Student: The target is a bacterial BrnT family toxin: MKIESFVWDDKNIEHISHHGVNPDEAEEIFISKYFLLKTRQDRYMAFGKTFAGRYLIVVFEFLESARGIQVITARDMDEKEKKLYRRKLKL

The starting binder is a nanobody, numbered sequentially along its chain: QVQLVESGGGLVQPGRSLRLSCAASGYTGIIPFMAWYRQAPGKQRELVASIIEDGSTNYADSVKGRFTISRDNGKNTVYLQMNSLKPEDTAVYYCNVGIFGYWGQGTQVTVSS

Structure prediction before any mutation:
Amino acid sequence: MKIESFVWDDKNIEHISHHGVNPDEAEEIFISKYFLLKTRQDRYMAFGKTFAGRYLIVVFEFLESARGIQVITARDMDEKEKKLYRRKLKL
Amino acid sequence: QVQLVESGGGLVQPGRSLRLSCAASGYTGIIPFMAWYRQAPGKQRELVASIIEDGSTNYADSVKGRFTISRDNGKNTVYLQMNSLKPEDTAVYYCNVGIFGYWGQGTQVTVSS
């Protein structure tokens, strides 16, 4: 599987830093098994784990050219979200 | 290794329909994201439609009401029903599975009188 691009700017990097998440961690969840939920305004939530095993939700939108994503925010899962993740991936 | 087999392209008159299929093999489990993109000569590749595991869809404005994406999770297959085709729909259509995943080689759709 090949990751083509993420769009990072000062705003989204700073925003995720408030949750203690760096861009590398946000990107890592897309390399392992993940699942998606569609939210309002054509946004998606990706539920996945970092290489270190951290449970994250990454909120993103697709770029118009469709070769990558723009990360809106990223944060740790709460306990209900971890249970949902484990159930969806049968962990 | 995921492999994609696309089919269903061709030459059709305006107002007619085509149905594209893309079967993915080699993926363990249900694919979280499946999509159709298209690229016309001289243009960048654009999203046409996408569908996620729970059946939620997204469509480009230019195809809403005319195209329908669907999937068969048991076969890891995604479909694009294209109704009321217009000359501006002429493009190579590409199947994509996984957000940063695999691409088919493309199938030509030509809509011409």

Tutor: All structures and outcomes here are computed rather than measured.

Student: The first trial pairs S56W with G101F. The binder's Ser56, in CDR2, rests against target Lys38, while Gly101, in CDR3, grazes target Lys2. Where does the variant land relative to the starting design?

Tutor: Far below it in the predictions. No reliable bound structure emerges. Either bulky ring might crowd the interface, but their effects cannot be separated. The starting design remains the incumbent, our best so far.

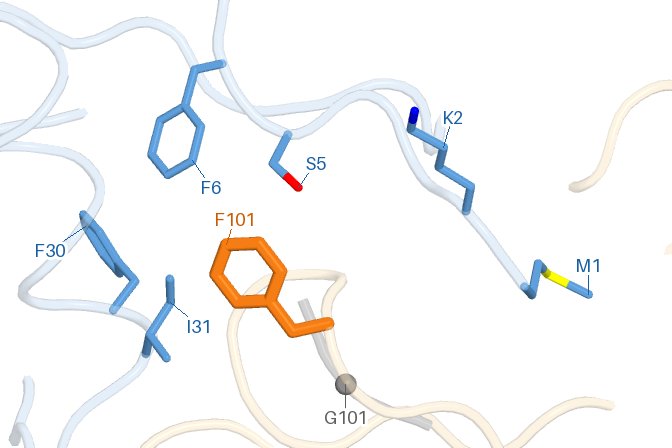
G101F near target Lys2, Phe6 and Phe30, with the old side chain gray, the new one orange and target residues blue. Only one of the repeated predictions is pictured each time, with dashes for its possible hydrogen bonds; the discussion ignores those that don't recur across predictions.

Student: Binder Pro32, in CDR1, leans on target Tyr34. Binder Ile99 contacts target Phe30, Tyr34, Leu36, Phe60 and Phe62, with a backbone hydrogen bond to Tyr34. Does P32G with I99L gain or lose affinity?

Tutor: It loses much of its predicted affinity and has no convincing placement. Glycine may loosen a loop that proline stiffens, though neither mutation is tested alone.

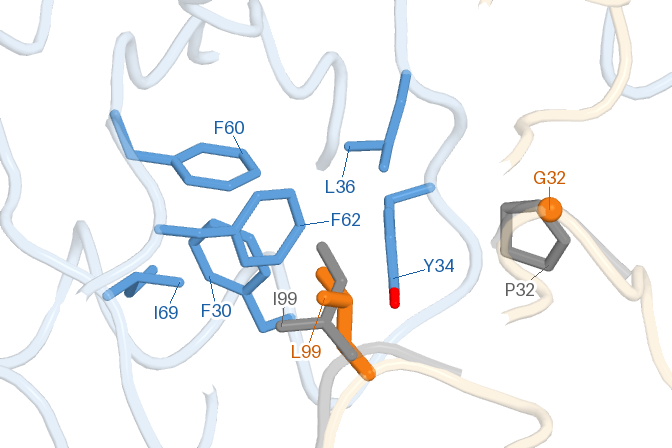
P32G and I99L beside target Phe30, Tyr34 and Phe62.

Student: Binder Phe100 touches target Ile3, Glu4, Ser5, Phe6, Phe30 and Ile69. Does F100M damage the interface?

Tutor: No, predicted binding holds, and the incumbent stays. Met100 touches target Phe30 and Ile31. Binder Ile99 switches its backbone hydrogen bond to target Ser5, Pro32 gains target Leu36, and Ile52 loses target Lys38. A flexible hydrophobic side chain apparently can replace the ring.

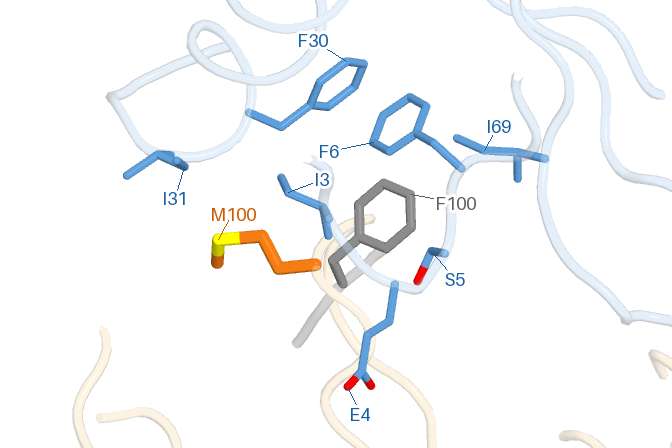
F100M among target Ile3, Phe6, Phe30 and Ile31.

Student: Is G101S, at the glycine that grazes target Lys2, predicted to be an improvement?

Tutor: No, a large step backward, with no dependable binding arrangement. That faint original contact does not explain the loss.

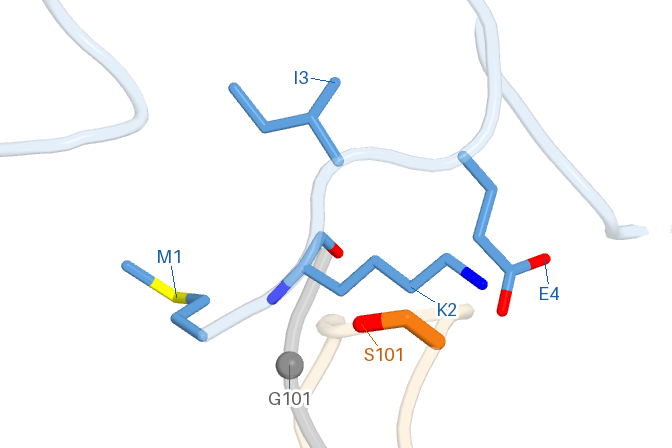
G101S overlaid on the incumbent's pose, near target Lys2 and Ile3.

Student: In CDR2, Ile52 lies against target Leu36, Leu37, Lys38 and Tyr44, while Asp54 just reaches Leu37. Does I52Y with D54F help or hurt?

Tutor: It hurts predicted binding badly, leaving the complex uncertain. Tyrosine may be too large for isoleucine's place against these target strands, but Phe54 could also be responsible.

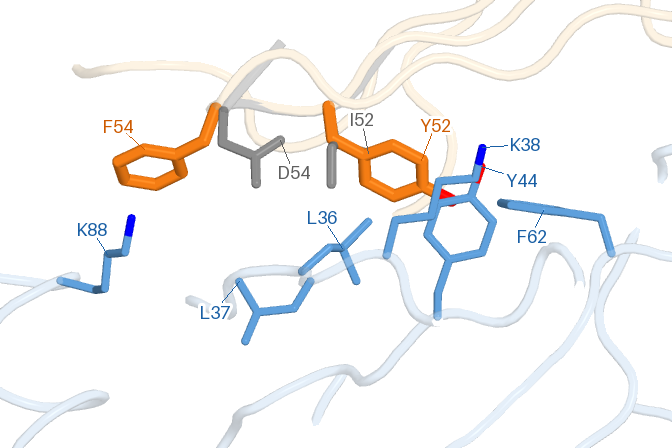
I52Y and D54F overlaid on the incumbent's pose, near target Leu36, Leu37 and Tyr44.

Student: Would one anticipate weaker binding from P32V, replacing only the proline against target Tyr34?

Tutor: Yes, much weaker binding is expected, and no credible pose appears. Valine is also small and hydrophobic, so proline's backbone constraint may be what matters.

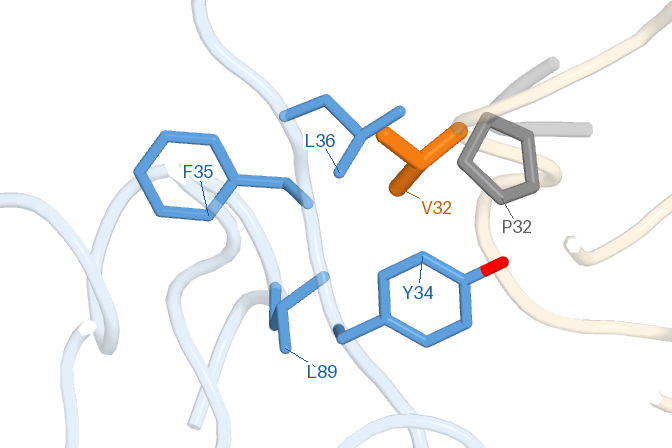
P32V beside target Tyr34, Phe35 and Leu36.

Student: I52D with F100N changes the isoleucine on target Leu36 and Tyr44, and the phenylalanine on target Phe6 and Phe30. Where does that land?

Tutor: Far below the incumbent, with no trustworthy complex predicted. Both mutations put polar groups against largely hydrophobic surfaces, where shedding water is probably costly.

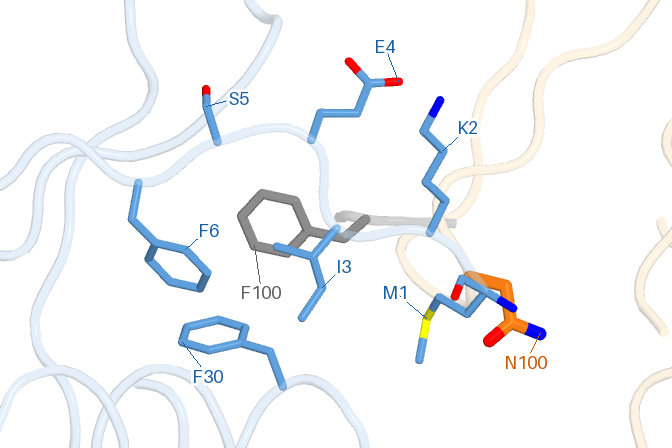
F100N overlaid on the incumbent's pose, near target Ile3, Phe6 and Phe30.

Student: Does P32W with S56Y, at the binder's contacts with target Tyr34 and Lys38 respectively, gain or lose affinity?

Tutor: Predicted affinity falls steeply, and the binder's placement is unresolved. Losing proline might suffice, as P32V suggests, and the large rings may add crowding.

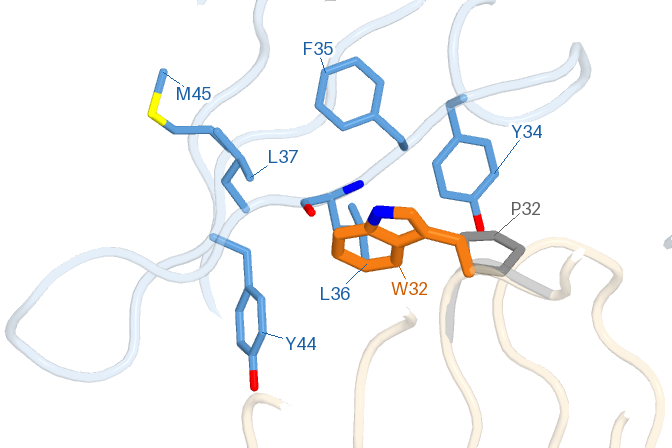
P32W overlaid on the incumbent's pose, near target Tyr34 and Leu36.

Student: Binder Ile99 sits among target Phe30, Phe60 and Phe62, and Phe100 reaches target Phe6. Does I99W with F100M damage the interface?

Tutor: Yes, predicted binding suffers severely, without a reliable structure. Since F100M alone is tolerated, tryptophan is the likelier cause, perhaps overfilling the space among those aromatic rings.

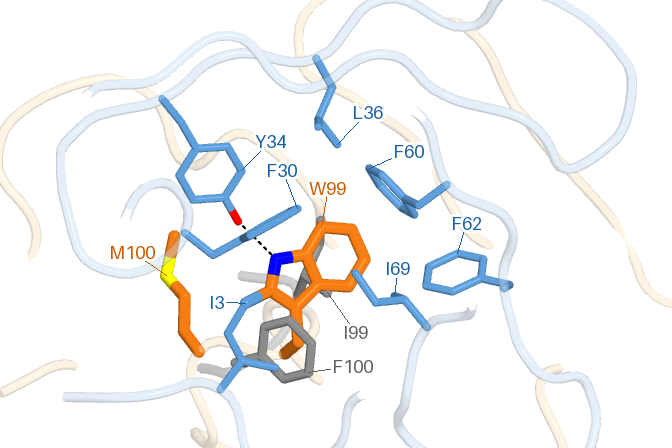
I99W and F100M among target Phe30, Phe60 and Phe62.

Student: Is G101T, again at the glycine brushing target Lys2, predicted to improve on the incumbent?

Tutor: Yes, an improvement, and it becomes the incumbent. Thr101 only grazes target Phe30. Binder Glu53 gains a salt bridge to target Lys88, Arg45 meets target Ile3, and Phe100 trades target Phe6 and Phe30 for Gly68. Binder Ile99 loses target Leu36. Threonine's branched side chain may reposition the loop in a way serine cannot, but its own contact explains little.

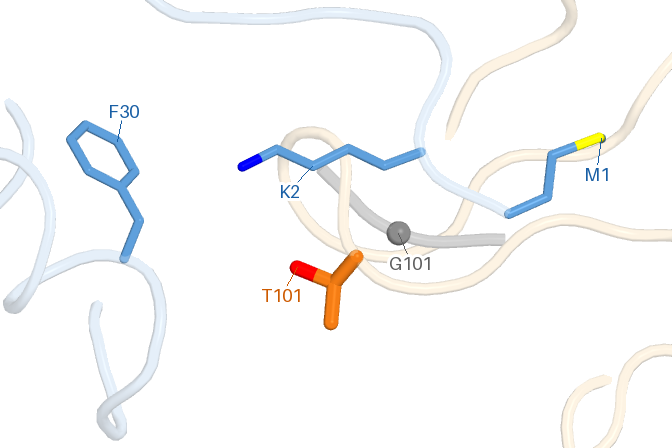
G101T near target Met1, Lys2 and Phe30.

Student: Binder Pro32 still rests on target Tyr34, and Thr101 skims target Phe30. Would one anticipate weaker binding from P32D with T101S?

Tutor: Yes, weaker binding is predicted. Asp32 contacts target Phe35 and Leu36, hydrogen bonding to the latter's backbone, while Ser101 brushes target Met1 and Lys2. CDR3 regains target Leu36 and Phe6, but binder Thr28 loses its backbone hydrogen bond to target Lys33, and binder Arg45 approaches target Arg67. That lost bond and the repulsion between positive charges may outweigh the gains.

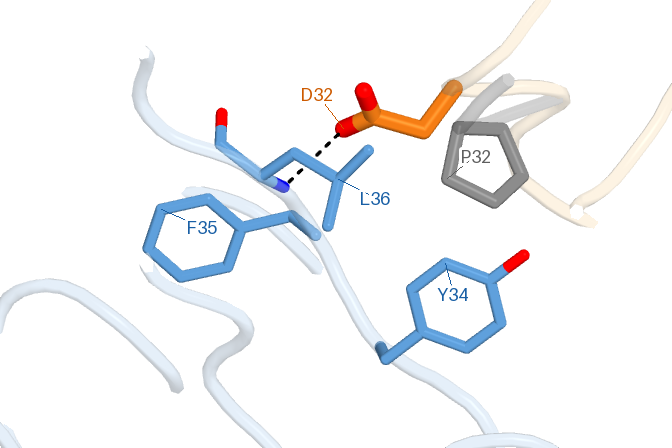
P32D beside target Tyr34, Phe35 and Leu36.

Student: The incumbent's Ile99 contacts target Phe30, Tyr34, Phe60 and Phe62, and its Phe100 contacts target Glu4, Ser5, Gly68 and Ile69. Where does I99L with F100L land?

Tutor: Above the incumbent in the predictions, so both leucines are carried forward with Thr101. Leu99 keeps the target phenylalanines, adds Ile69, and moves its backbone hydrogen bond from target Tyr34 to Ser5. Leu100 lies against target Phe62, Ala66 and Gly68. Binder Pro32 gains target Leu36 and Gln44 hydrogen bonds to target Ser65, while links to target Lys33, Ile3 and Lys88 disappear. The leucines may fit this hydrophobic patch better, though neither earns the credit alone.

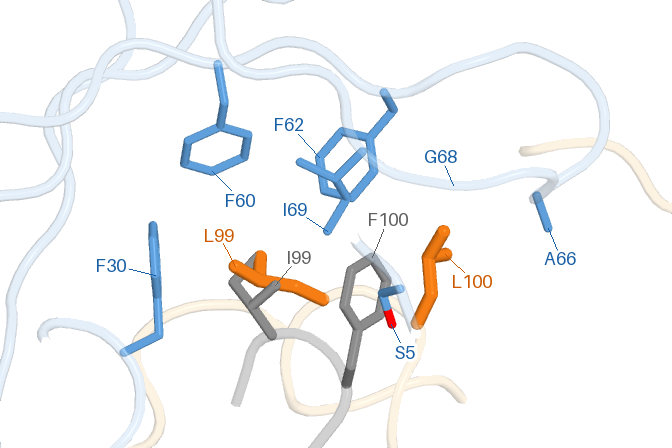
I99L and F100L among target Ser5, Phe30, Phe62 and Ala66.

Student: Does S56R, at the serine against target Lys38, gain or lose affinity?

Tutor: A large loss is predicted, with no clear pose. Arginine brings bulk and positive charge beside a lysine, and either could be unfavorable.

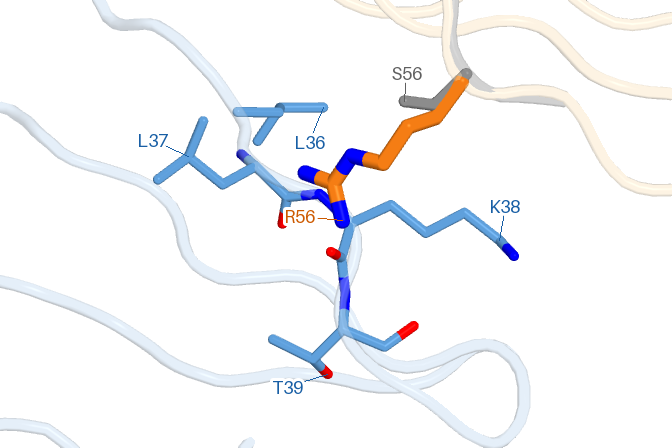
S56R overlaid on the incumbent's pose, near target Leu37 and Lys38.

Student: Binder Leu99 nestles among target Phe30, Phe60, Phe62 and Ile69. Does L99V damage the interface?

Tutor: No, binding is expected to hold, though the incumbent keeps leucine. Val99 retains those partners and adds target Tyr34, which takes over the backbone hydrogen bond from Ser5. Binder Pro32 loses target Leu36, and Asn58 loses its hydrogen bond to target Asp42. A smaller branched side chain seems adequate here.

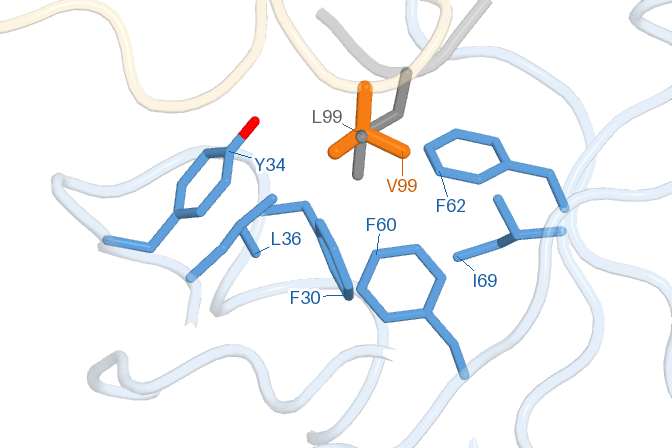
L99V among target Phe30, Tyr34, Phe60 and Phe62.

Student: Binder Asp54 lightly touches target Leu37, and Leu99 occupies that phenylalanine cluster. Is D54N with L99F predicted to be an improvement?

Tutor: No, a large step backward, yielding no convincing complex. Like tryptophan, phenylalanine may be too bulky at position 99, although D54N could contribute.

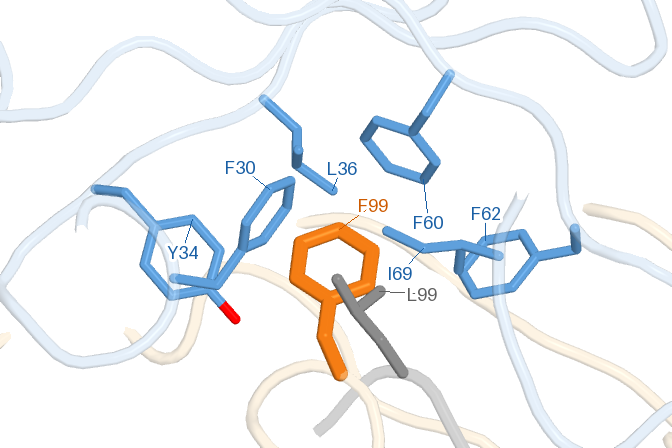
L99F among target Phe30, Phe60 and Phe62.

Student: Binder Leu100 covers target Phe62, Ala66 and Gly68. Does L100N help or hurt?

Tutor: It hurts greatly in the predictions, and no settled pose remains. Asparagine is near leucine in size but polar, suggesting that hydrophobicity matters here.

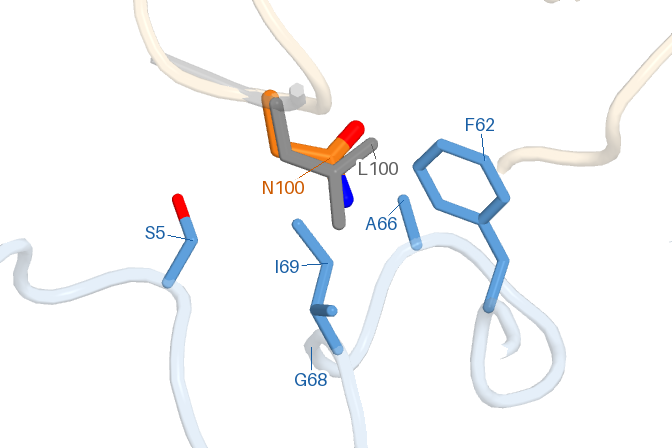
L100N overlaid on the incumbent's pose, near target Phe62, Ala66 and Gly68.

Student: Binder Pro32 touches target Tyr34 and Leu36, while Leu99 faces the target's phenylalanines. Would one anticipate weaker binding from P32T with L99R?

Tutor: Yes, far weaker binding is expected, with the docking uncertain. Burying a charge among hydrophobic residues and removing proline's constraint are both plausible causes.

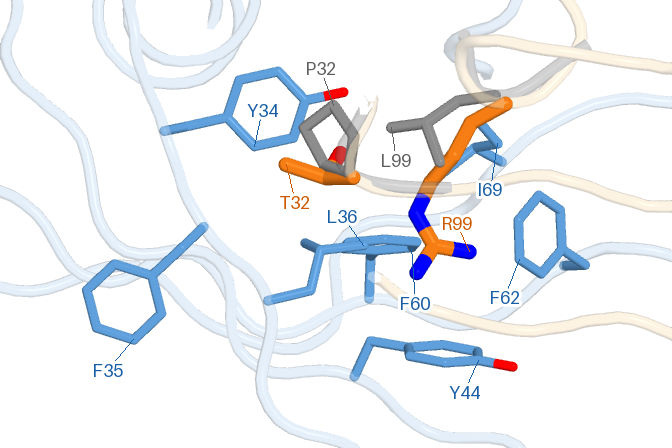
P32T and L99R overlaid on the incumbent's pose, near target Tyr34, Leu36 and Phe60.

Student: Where does S56K, replacing the serine beside target Lys38, land relative to the incumbent?

Tutor: Far below it, with no dependable structure predicted. As with arginine, repulsion or crowding may be responsible. Crowding would also fit the paired trials with aromatic residues here.

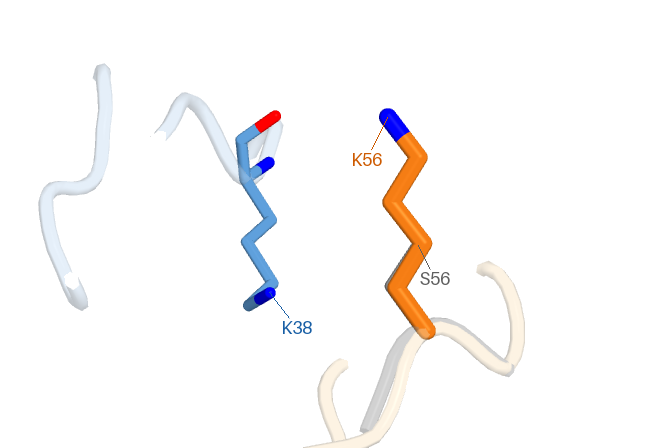
S56K overlaid on the incumbent's pose, near target Lys38.

Student: Which design is best overall?

Tutor: The one carrying I99L, F100L and G101T. It is predicted to bind far better than the start, with moderate confidence in its interface: QVQLVESGGGLVQPGRSLRLSCAASGYTGIIPFMAWYRQAPGKQRELVASIIEDGSTNYADSVKGRFTISRDNGKNTVYLQMNSLKPEDTAVYYCNVGLLTYWGQGTQVTVSS

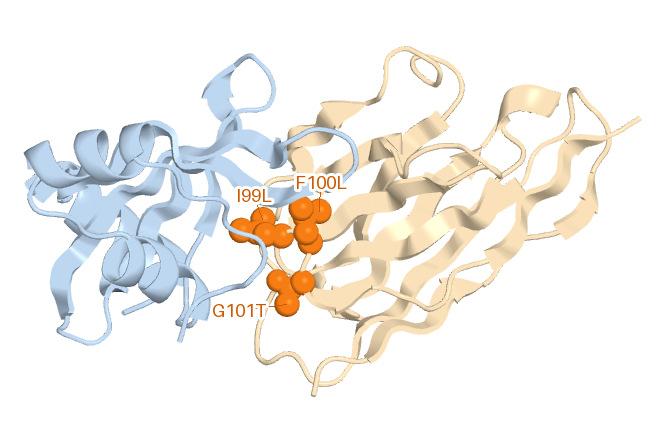
The final complex, with the target pale blue, the binder pale orange and the side chains changed by I99L, F100L and G101T as orange spheres.

Student: What does this target want from a binder?

Tutor: The predictions favor compact hydrophobic side chains in CDR3. Position 99 suits leucine, valine or the original isoleucine against target Phe30, Phe60 and Phe62. Position 100 should stay hydrophobic, with paired leucines in the best design. Threonine is favored at 101, probably through an indirect effect.

They also favor keeping binder Pro32 against target Tyr34 and Leu36, and a small Ser56 beside target Lys38. Binder Ile52 on the target's strands looks worth retaining, though it changes only in paired trials. Binder Phe33 on target Leu36 and Phe62, and framework Tyr37 and Trp103 on target Ala66, add untested contacts.

The changes to avoid, on these predictions, are replacing Pro32, long positive side chains at 56, asparagine at 100 and serine at 101. Paired trials also argue, less firmly, against aromatic or charged residues at 52 and 99.